# Designing a minibinder against a putative bacterial ester cyclase

The target is a putative ester cyclase from bacteria.

Target sequence: MSDANEARIRQLYEAVNAKDLATIEGYGAEYSEWLDVPFNFTSRGVRAIIDPWKSWFDIFPDATCEVQTLVALGDHVVAQGIGRGTHLGTFHSPAGVIEPTGARMQVNFCDVYRLRDGKIERADSYFDFYGLMQQLTPAAVAA

Starting binder sequence: MDLKEKVKGMSKEELREFLREYLEENGFSEEAKTVAAYLLYAHFTEHGEPIPFNLAYYLERFVEE

Here is the predicted structure of the unmutated complex.
């Protein structure tokens, strides 16, 4: 069980890095939930897994995840690593619109998954949004 | 009169219909999406709804429901 779940989550990040949207979408079920912890925002249903990733790709089309730690125990998997990408898409944030800066970004993340029937039942995504915004502000880019 | 104040008084279903019609009338231009995202932000903030990381992406999902 845990070996299979570890392999499933490893495959998820491989699909993310390859932009294999069909494989990413396949992790979702009607019961699926994805929480973006920094925003307290939950995506639900069959699209709960693909939508958060597509929202990232909309802003960072070349986004990748370098998984540094991957630990499976029972139905849970924890993936810790570094997300990287280039700010090439318009960022429609709650505070305003940030036009593409061309800046390279690097964001630390820790995603906690619970799997059910080989799909993601719940994901809590902890990512360093504050650090990300510091890299994308006009003052940070200009410097 | 003021679109921001108008949308704050809508139900979520009324907002969905309004934003869908707004985007359709404006050909889903980037300018129209920016305005619609701001209106979605205003409504969600007024009603205590969490605000997603990428408003424009979730705007499109919101109006499709």
């Amino acid at each position: 069980m845990s070996d299979a779940n570890e392999a499933r989550i490893r495959q998820l990040y491989e699909a993310v890095n390859a932009k294999d949207l069909a494989t990413i979408e396949g992790y979702g079920a009607e019961y699926s939930e994805w929480l973006d912890v920094p925003f307290n925002f939950t995506s639900r249903g069959v699209r709960a897994i693909i939508d958060p990733w597509k929202s990232w790709f909309d802003i960072f089309p070349d986004a990748t995840c370098e998984v540094q730690t991957l630990v499976a125990l029972g139905d849970h998997v924890v993936a810790q690593g570094i997300g990287r990408g280039t700010h090439l898409g318009t960022f429609h944030s709650p505070a305003g619109v940030i036009e593409p800066t061309g800046a390279r970004m690097q964001v630390n993340f820790c995603d906690v998954y619970r799997l059910r029937d080989g799909k993601i039942e719940r994901a809590d995504s902890y990512f360093d949004f504050y650090g990300l915004m510091q890299q994308l502000t006009p003052a940070a880019v200009a410097a | 009169m003021d679109l921001k104040e108008k949308v704050k008084g809508m139900s979520k279903e009324e907002l969905r219909e309004f934003l869908r019609e707004y985007l359709e009338e404006n050909g889903f231009s980037e300018e129209a999406k920016t305005v619609a995202a701001y209106l979605l932000y205003a409504h969600f903030t007024e009603h205590g709804e969490p605000i997603p990381f990428n408003l424009a992406y979730y705007l499109e999902r919101f109006v499709e429901e």

Every structure and every effect on binding described here is computed rather than measured.

## 1. Phe53Leu and Tyr58His

This design is predicted to bind more weakly than its parent, the starting binder. In the parent, loop residue Phe53 lies against the target's Phe39, Trp56, Ile59, Phe91, Phe129 and Leu132. Tyr58, in binder helix 4, rests on target Phe41 and hydrogen-bonds to target Ser43. Both swaps shrink an aromatic side chain, but the variant has no reliable pose and neither can be singled out.

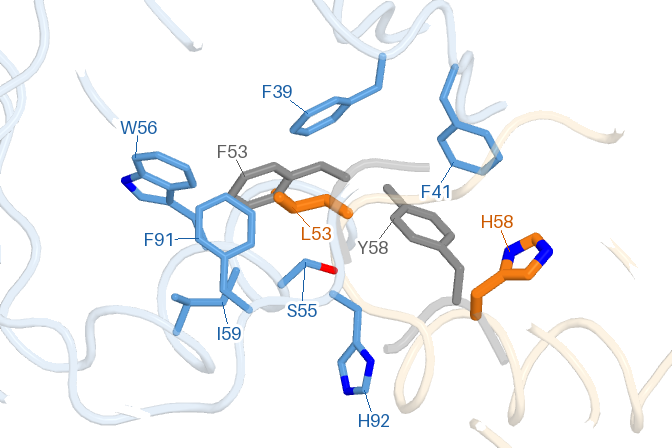
Phe53Leu and Tyr58His near target Phe39, Phe41 and Trp56, with old side chains gray, new ones orange and target residues blue. These views use one predicted model apiece and draw its polar contacts as dashes; some don't hold up in repeat predictions, and the text doesn't count them.

## 2. Phe53Asn

Predicted binding is weaker with asparagine at position 53, so the starting binder remains the parent. The new complex is too uncertain to yield contacts. A small polar amide is probably a poor substitute for a ring among the target's hydrophobic side chains, where it would fill less space and find few hydrogen-bond partners.

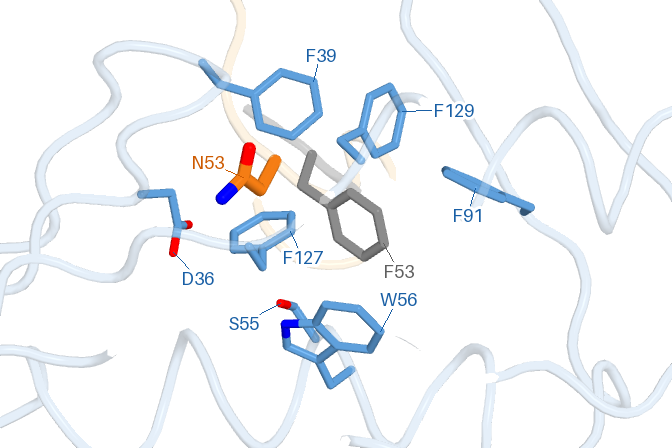
Phe53Asn laid onto the parent's pose, near target Phe39, Trp56 and Phe91.

## 3. Leu59Ala

With this swap in helix 4, the binder is predicted to bind far more tightly, and it becomes the parent. Neither leucine nor alanine makes steady contact with the target. The gains appear in binder helix 3: Thr34 now hydrogen-bonds to target His92, while Tyr38 leans on that histidine and bonds to the backbone of target Ser93. Removing bulk may let the binder's helices settle so that helix 3 meets this target loop.

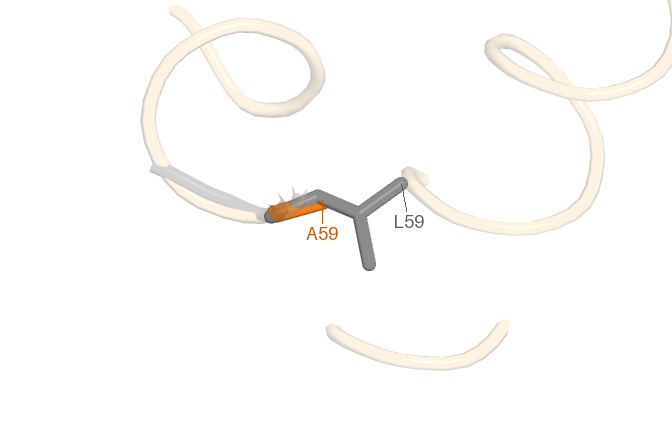
Leu59Ala, with no target residue close enough to be drawn.

## 4. Thr34Ser

The serine design is predicted to bind much more weakly. Thr34 both presses against target His92 and hydrogen-bonds to it, whereas serine only grazes it. Binder Ala37 picks up contact with the histidine, but Tyr38 loses its own, along with its bonds to the backbone of target Ser93 and Gly96. Serine retains the hydroxyl, so threonine's methyl group likely matters for the fit.

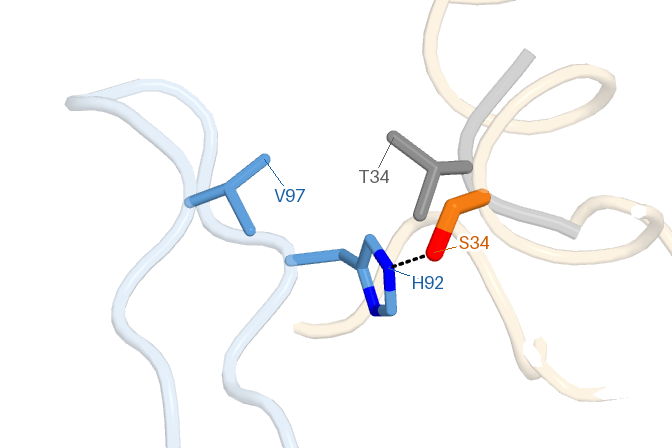
Thr34Ser beside target His92 and Val97.

## 5. Leu23Met and Tyr38Gln

Together these swaps weaken predicted binding. Position 23, in helix 2, has no lasting target contact before or after. The parent's Tyr38 lies along target His92, Gly96 and Val97 and hydrogen-bonds to that loop's backbone, and glutamine holds none of these contacts. The bond from binder Thr34 to target His92 also goes. Losing the tyrosine's ring and reach is the likelier cause, though it is not tested alone.

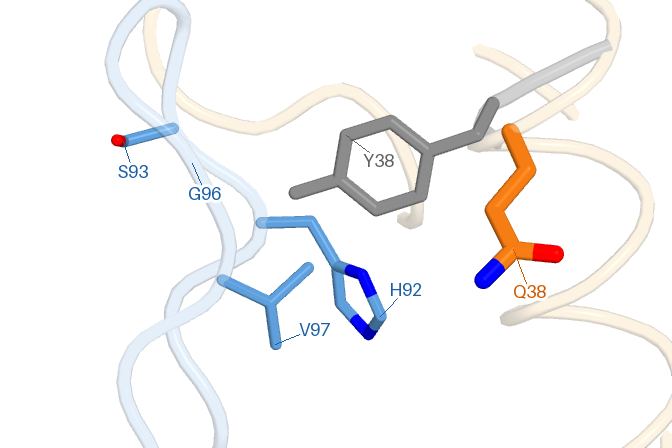
Tyr38Gln beside target His92, Ser93, Gly96 and Val97.

## 6. Thr34Tyr

A tyrosine here is predicted to make binding far weaker. It still touches target His92 but forms no hydrogen bond to it, and binder Tyr38 again loses the histidine and the backbone bonds to target Ser93 and Gly96. Since a smaller and a larger hydroxyl-bearing residue both disturb the same contacts, the site seems to need threonine's particular shape.

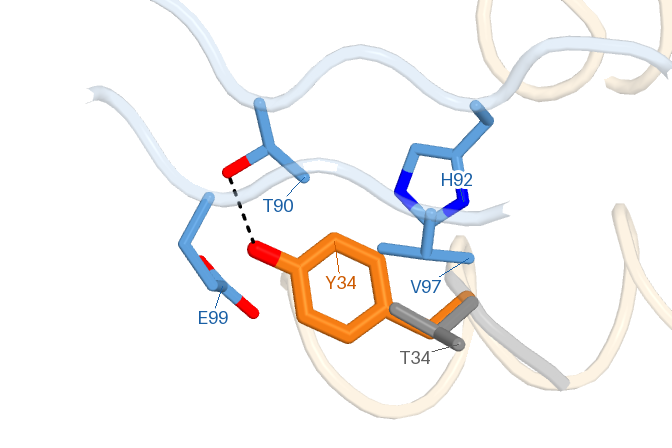
Thr34Tyr near target Thr90, His92, Val97 and Glu99.

## 7. Phe53Tyr

Adding a hydroxyl to this ring gives a design predicted to bind much more weakly. The parent's Phe53 nestles among target Phe39, Trp56, Ile59 and Phe91, while the variant cannot be placed with confidence. The hydroxyl may crowd this hydrophobic pocket, or be stripped of water without gaining a partner.

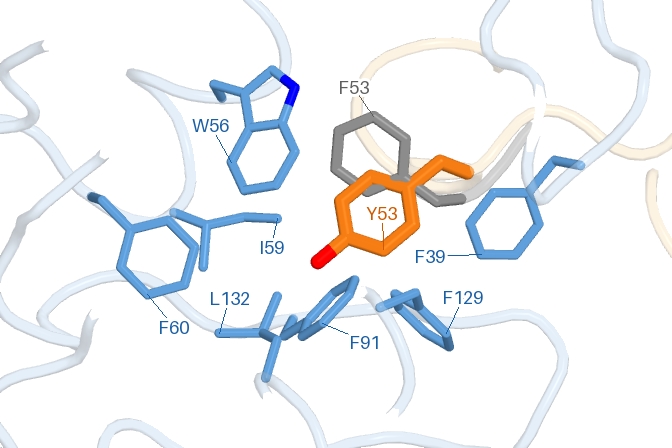
Phe53Tyr overlaid on the parent's pose, near target Phe39, Trp56, Ile59 and Phe91.

## 8. Ile51Met and Ala56Arg

This pair is predicted to bind far more weakly than the parent. Loop residue Ile51 sits against target Pro94, whereas methionine only brushes it and target Phe39 and Phe41. In helix 4, Arg56 gives up alanine's contact with target His92 and forms a salt bridge to target Asp58. Binder Thr34 loses the histidine too, and Tyr38 its bond to target Ser93. The new charge pair evidently does not offset the combined losses.

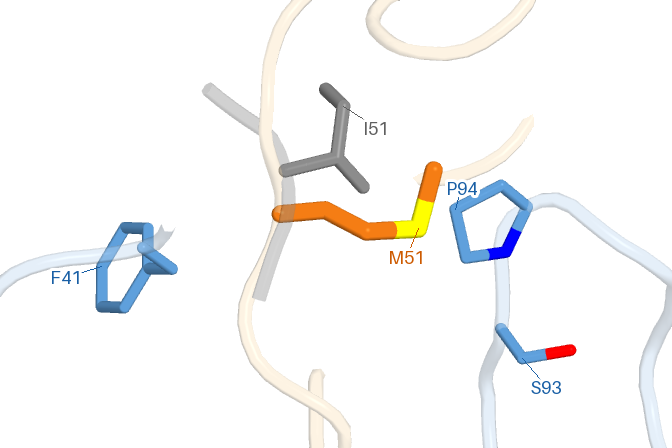
Ile51Met near target Phe41, Ser93 and Pro94.

## 9. Phe53Tyr and Arg61Lys

Much weaker binding is predicted for this combination, which has no dependable pose. The parent's Arg61, in helix 4, forms a salt bridge with target Asp51 and lies against the like-charged target Arg47. Lysine keeps the charge with a shorter reach, but its effect is unknown, because Phe53Tyr is already very costly alone.

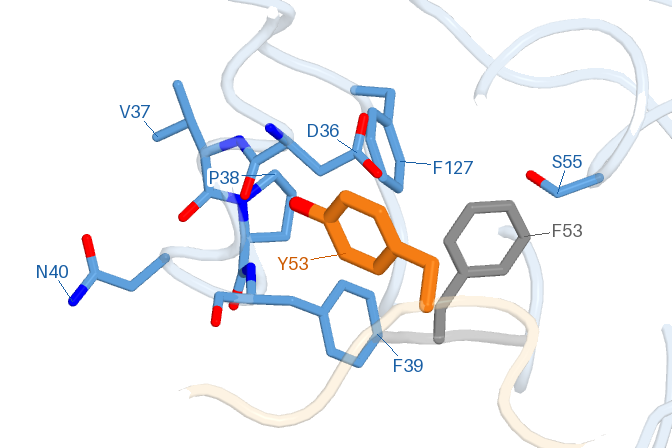
Phe53Tyr superimposed on the parent's pose, near target Asp36, Phe39 and Phe127.

## 10. Phe53Leu

On its own, this swap is predicted to weaken binding greatly. Leucine still reaches target Phe39, Trp56 and Phe91, trading target Ile59 for Phe129, so the contacts alone say little about the drop. Taken with asparagine and tyrosine, it suggests that the pocket favors a flat, wholly nonpolar ring over other shapes or polar groups.

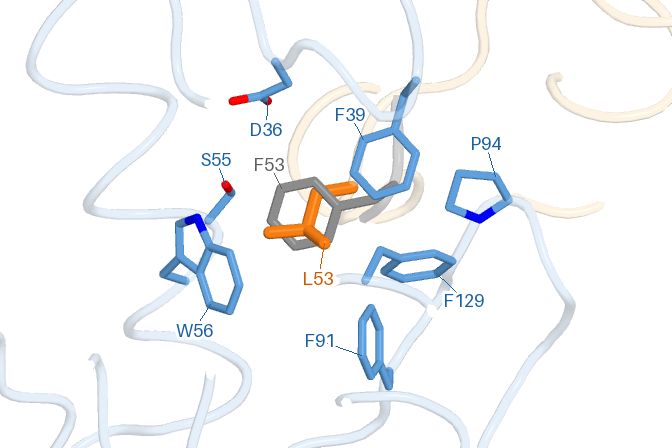
Phe53Leu among target Phe39, Trp56, Phe91 and Phe129.

## 11. Asn54Leu and Tyr58Arg

The doubly swapped binder is predicted to bind far more weakly, and its placement is uncertain. In the parent, loop residue Asn54 hydrogen-bonds to target Asp58 and the backbone of target Ser55, which a leucine side chain cannot do. Arginine replaces the ring that covers target Phe41, Asp51 and Ser55 with a flexible, charged chain. Either change could be responsible.

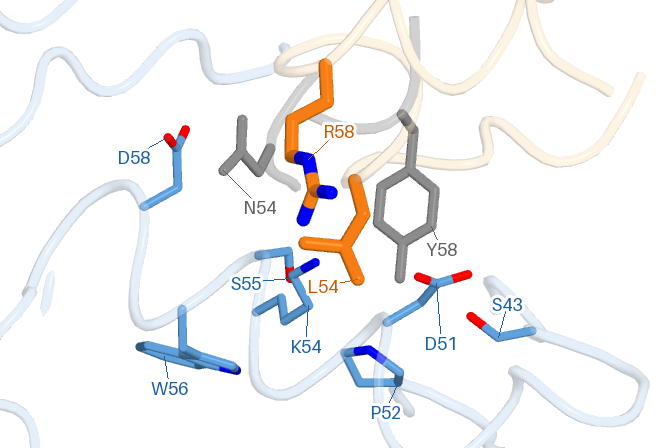
Asn54Leu and Tyr58Arg laid onto the parent's pose, near target Ser43, Asp51, Ser55 and Asp58.

## 12. Phe53Tyr and Tyr57Met

Predicted binding falls steeply, and no trustworthy pose emerges. Tyr57, in the parent's helix 4, hydrogen-bonds to target Asp51 and lies across target Lys54 and Ser55. Methionine lacks the hydroxyl for that bond, but Phe53Tyr could account for the result by itself.

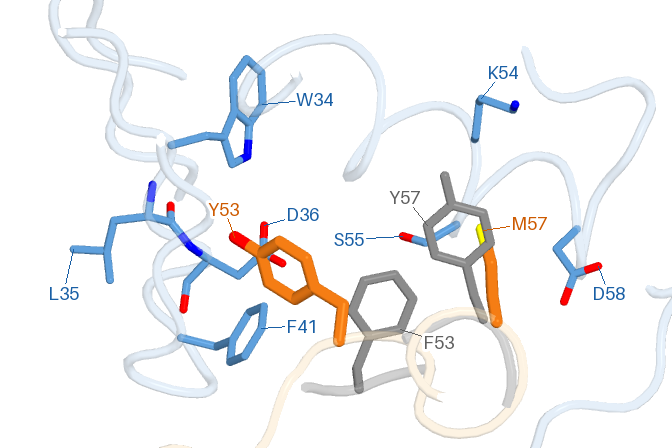
Phe53Tyr and Tyr57Met overlaid on the parent's pose, near target Asp36, Phe41, Lys54 and Ser55.

## 13. Leu55Arg and Arg61Trp

This design is also predicted to bind much more weakly. The parent's Leu55, in helix 4, shares a backbone-to-backbone hydrogen bond with target His92 and packs against it and target Ser93. Arginine brings a charge to this close contact, while Trp61 cannot form the salt bridge to target Asp51. With the pose unresolved and both swaps made at once, their shares are unknown.

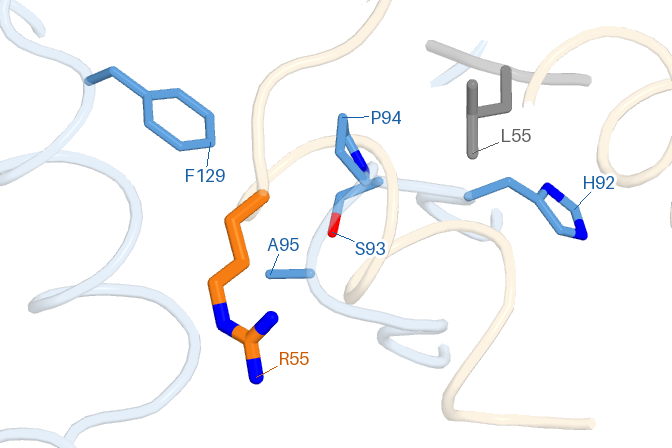
Leu55Arg superimposed on the parent's pose, near target His92, Ser93 and Pro94.

## 14. Pro50Met and Ala56Asn

These swaps yield far weaker predicted binding and no convincing complex. In the parent, Pro50 rests on target Asn40 and Phe41, and Ala56 on target His92. Losing proline may loosen the binder loop that carries Phe53, and asparagine may be too large beside the histidine, but the pair does not separate these ideas.

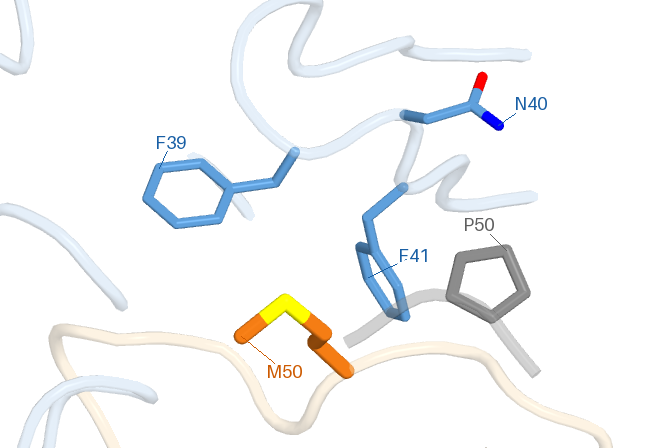
Pro50Met laid onto the parent's pose, beside target Phe39, Asn40 and Phe41.

## 15. Leu55Gln

With glutamine at position 55, the binder is predicted to bind much more weakly. The backbone bond and packing with target His92 survive, but contact with target Ser93 does not. In binder helix 3, Thr34 loses its bond to the histidine, and Tyr38 loses both the histidine and its bond to target Ser93. A polar side chain may support this arrangement less well than leucine.

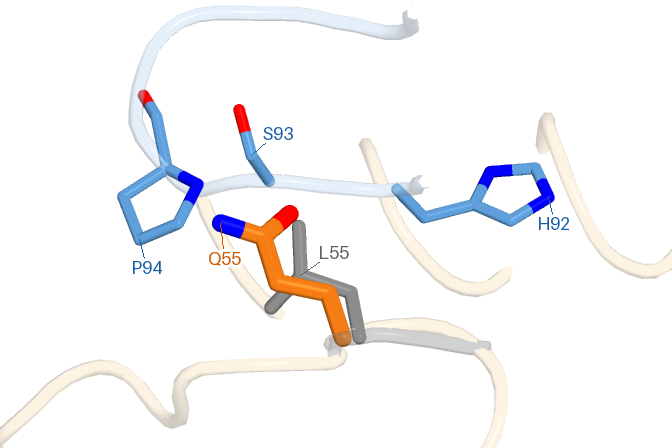
Leu55Gln beside target His92, Ser93 and Pro94.

## 16. Leu55Val

Valine likewise is predicted to bind far more weakly than the parent's leucine. It keeps the backbone bond to target His92, yet the same helix 3 contacts vanish, despite a new bond from binder Tyr41 to the backbone of target Pro94. Valine is nonpolar but shorter, so leucine's length and shape probably matter as well as its hydrophobicity.

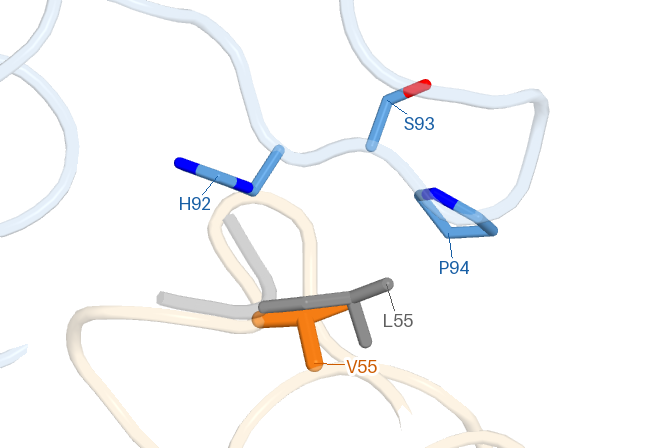
Leu55Val beside target His92, Ser93 and Pro94.

## 17. Phe28Tyr and Tyr41Gln

This design is predicted to bind more tightly, and both swaps are kept. Loop position 28 makes no steady target contact with either ring. In helix 3, Tyr41 only rests on target Pro94, whereas glutamine also hydrogen-bonds to its backbone, and binder Ala37 gains contact with target His92. The flexible amide plausibly suits this target loop, though a contribution from Phe28Tyr cannot be excluded.

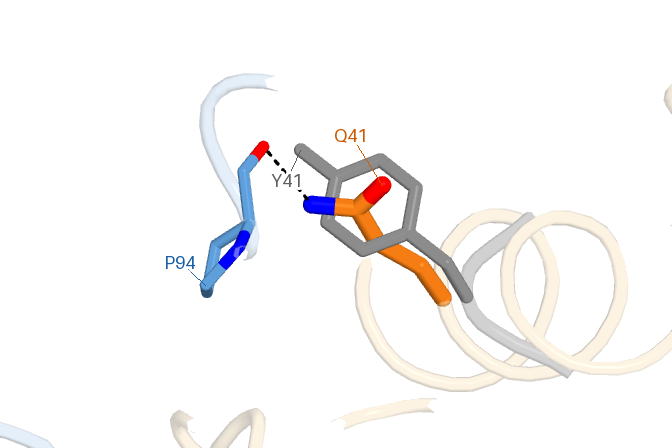
Tyr41Gln beside target Pro94.

## What the target wants from a binder

The best design overall carries Phe28Tyr, Tyr41Gln and Leu59Ala, and is predicted to bind far more tightly than the starting binder.

Final binder sequence: MDLKEKVKGMSKEELREFLREYLEENGYSEEAKTVAAYLLQAHFTEHGEPIPFNLAYYAERFVEE

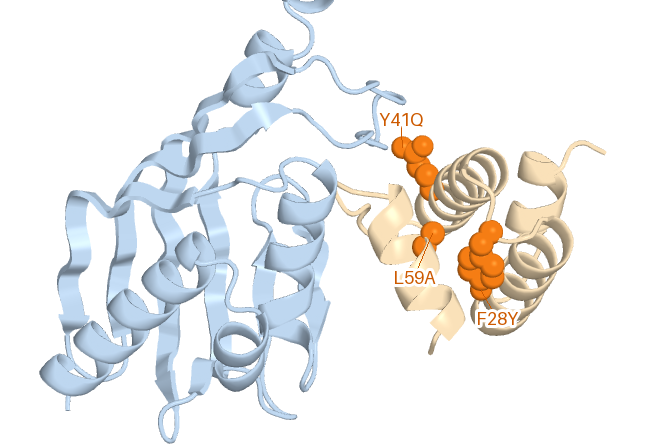
The final complex, with the target pale blue, the binder pale orange and side chains that differ from the start as orange spheres.

The predictions favor phenylalanine at binder position 53, in the pocket lined by target Phe39, Trp56, Ile59 and Phe91. Around the target loop from His92 to Val97, they favor threonine at binder position 34 and leucine at 55, with a small alanine at 59 behind the interface. Tyr38 and Gln41 offer hydrogen bonds to that loop's backbone, although their evidence comes from paired swaps.

The rest of the modelled interface is less directly tested. Binder Pro50, Ile51 and Pro52 supply nonpolar packing, and Ala37 and Ala56 fit against target His92. Binder Asn54, Tyr57, Tyr58 and Arg61 provide polar partners for target Asp58, Asp51 and Ser43.

The predictions argue against polar or non-aromatic side chains at binder position 53, smaller or bulkier ones at 34, and shorter or polar ones at 55. They also disfavor swaps that pull helix 3 off the target's His92 loop, even when a new salt bridge or hydrogen bond appears elsewhere.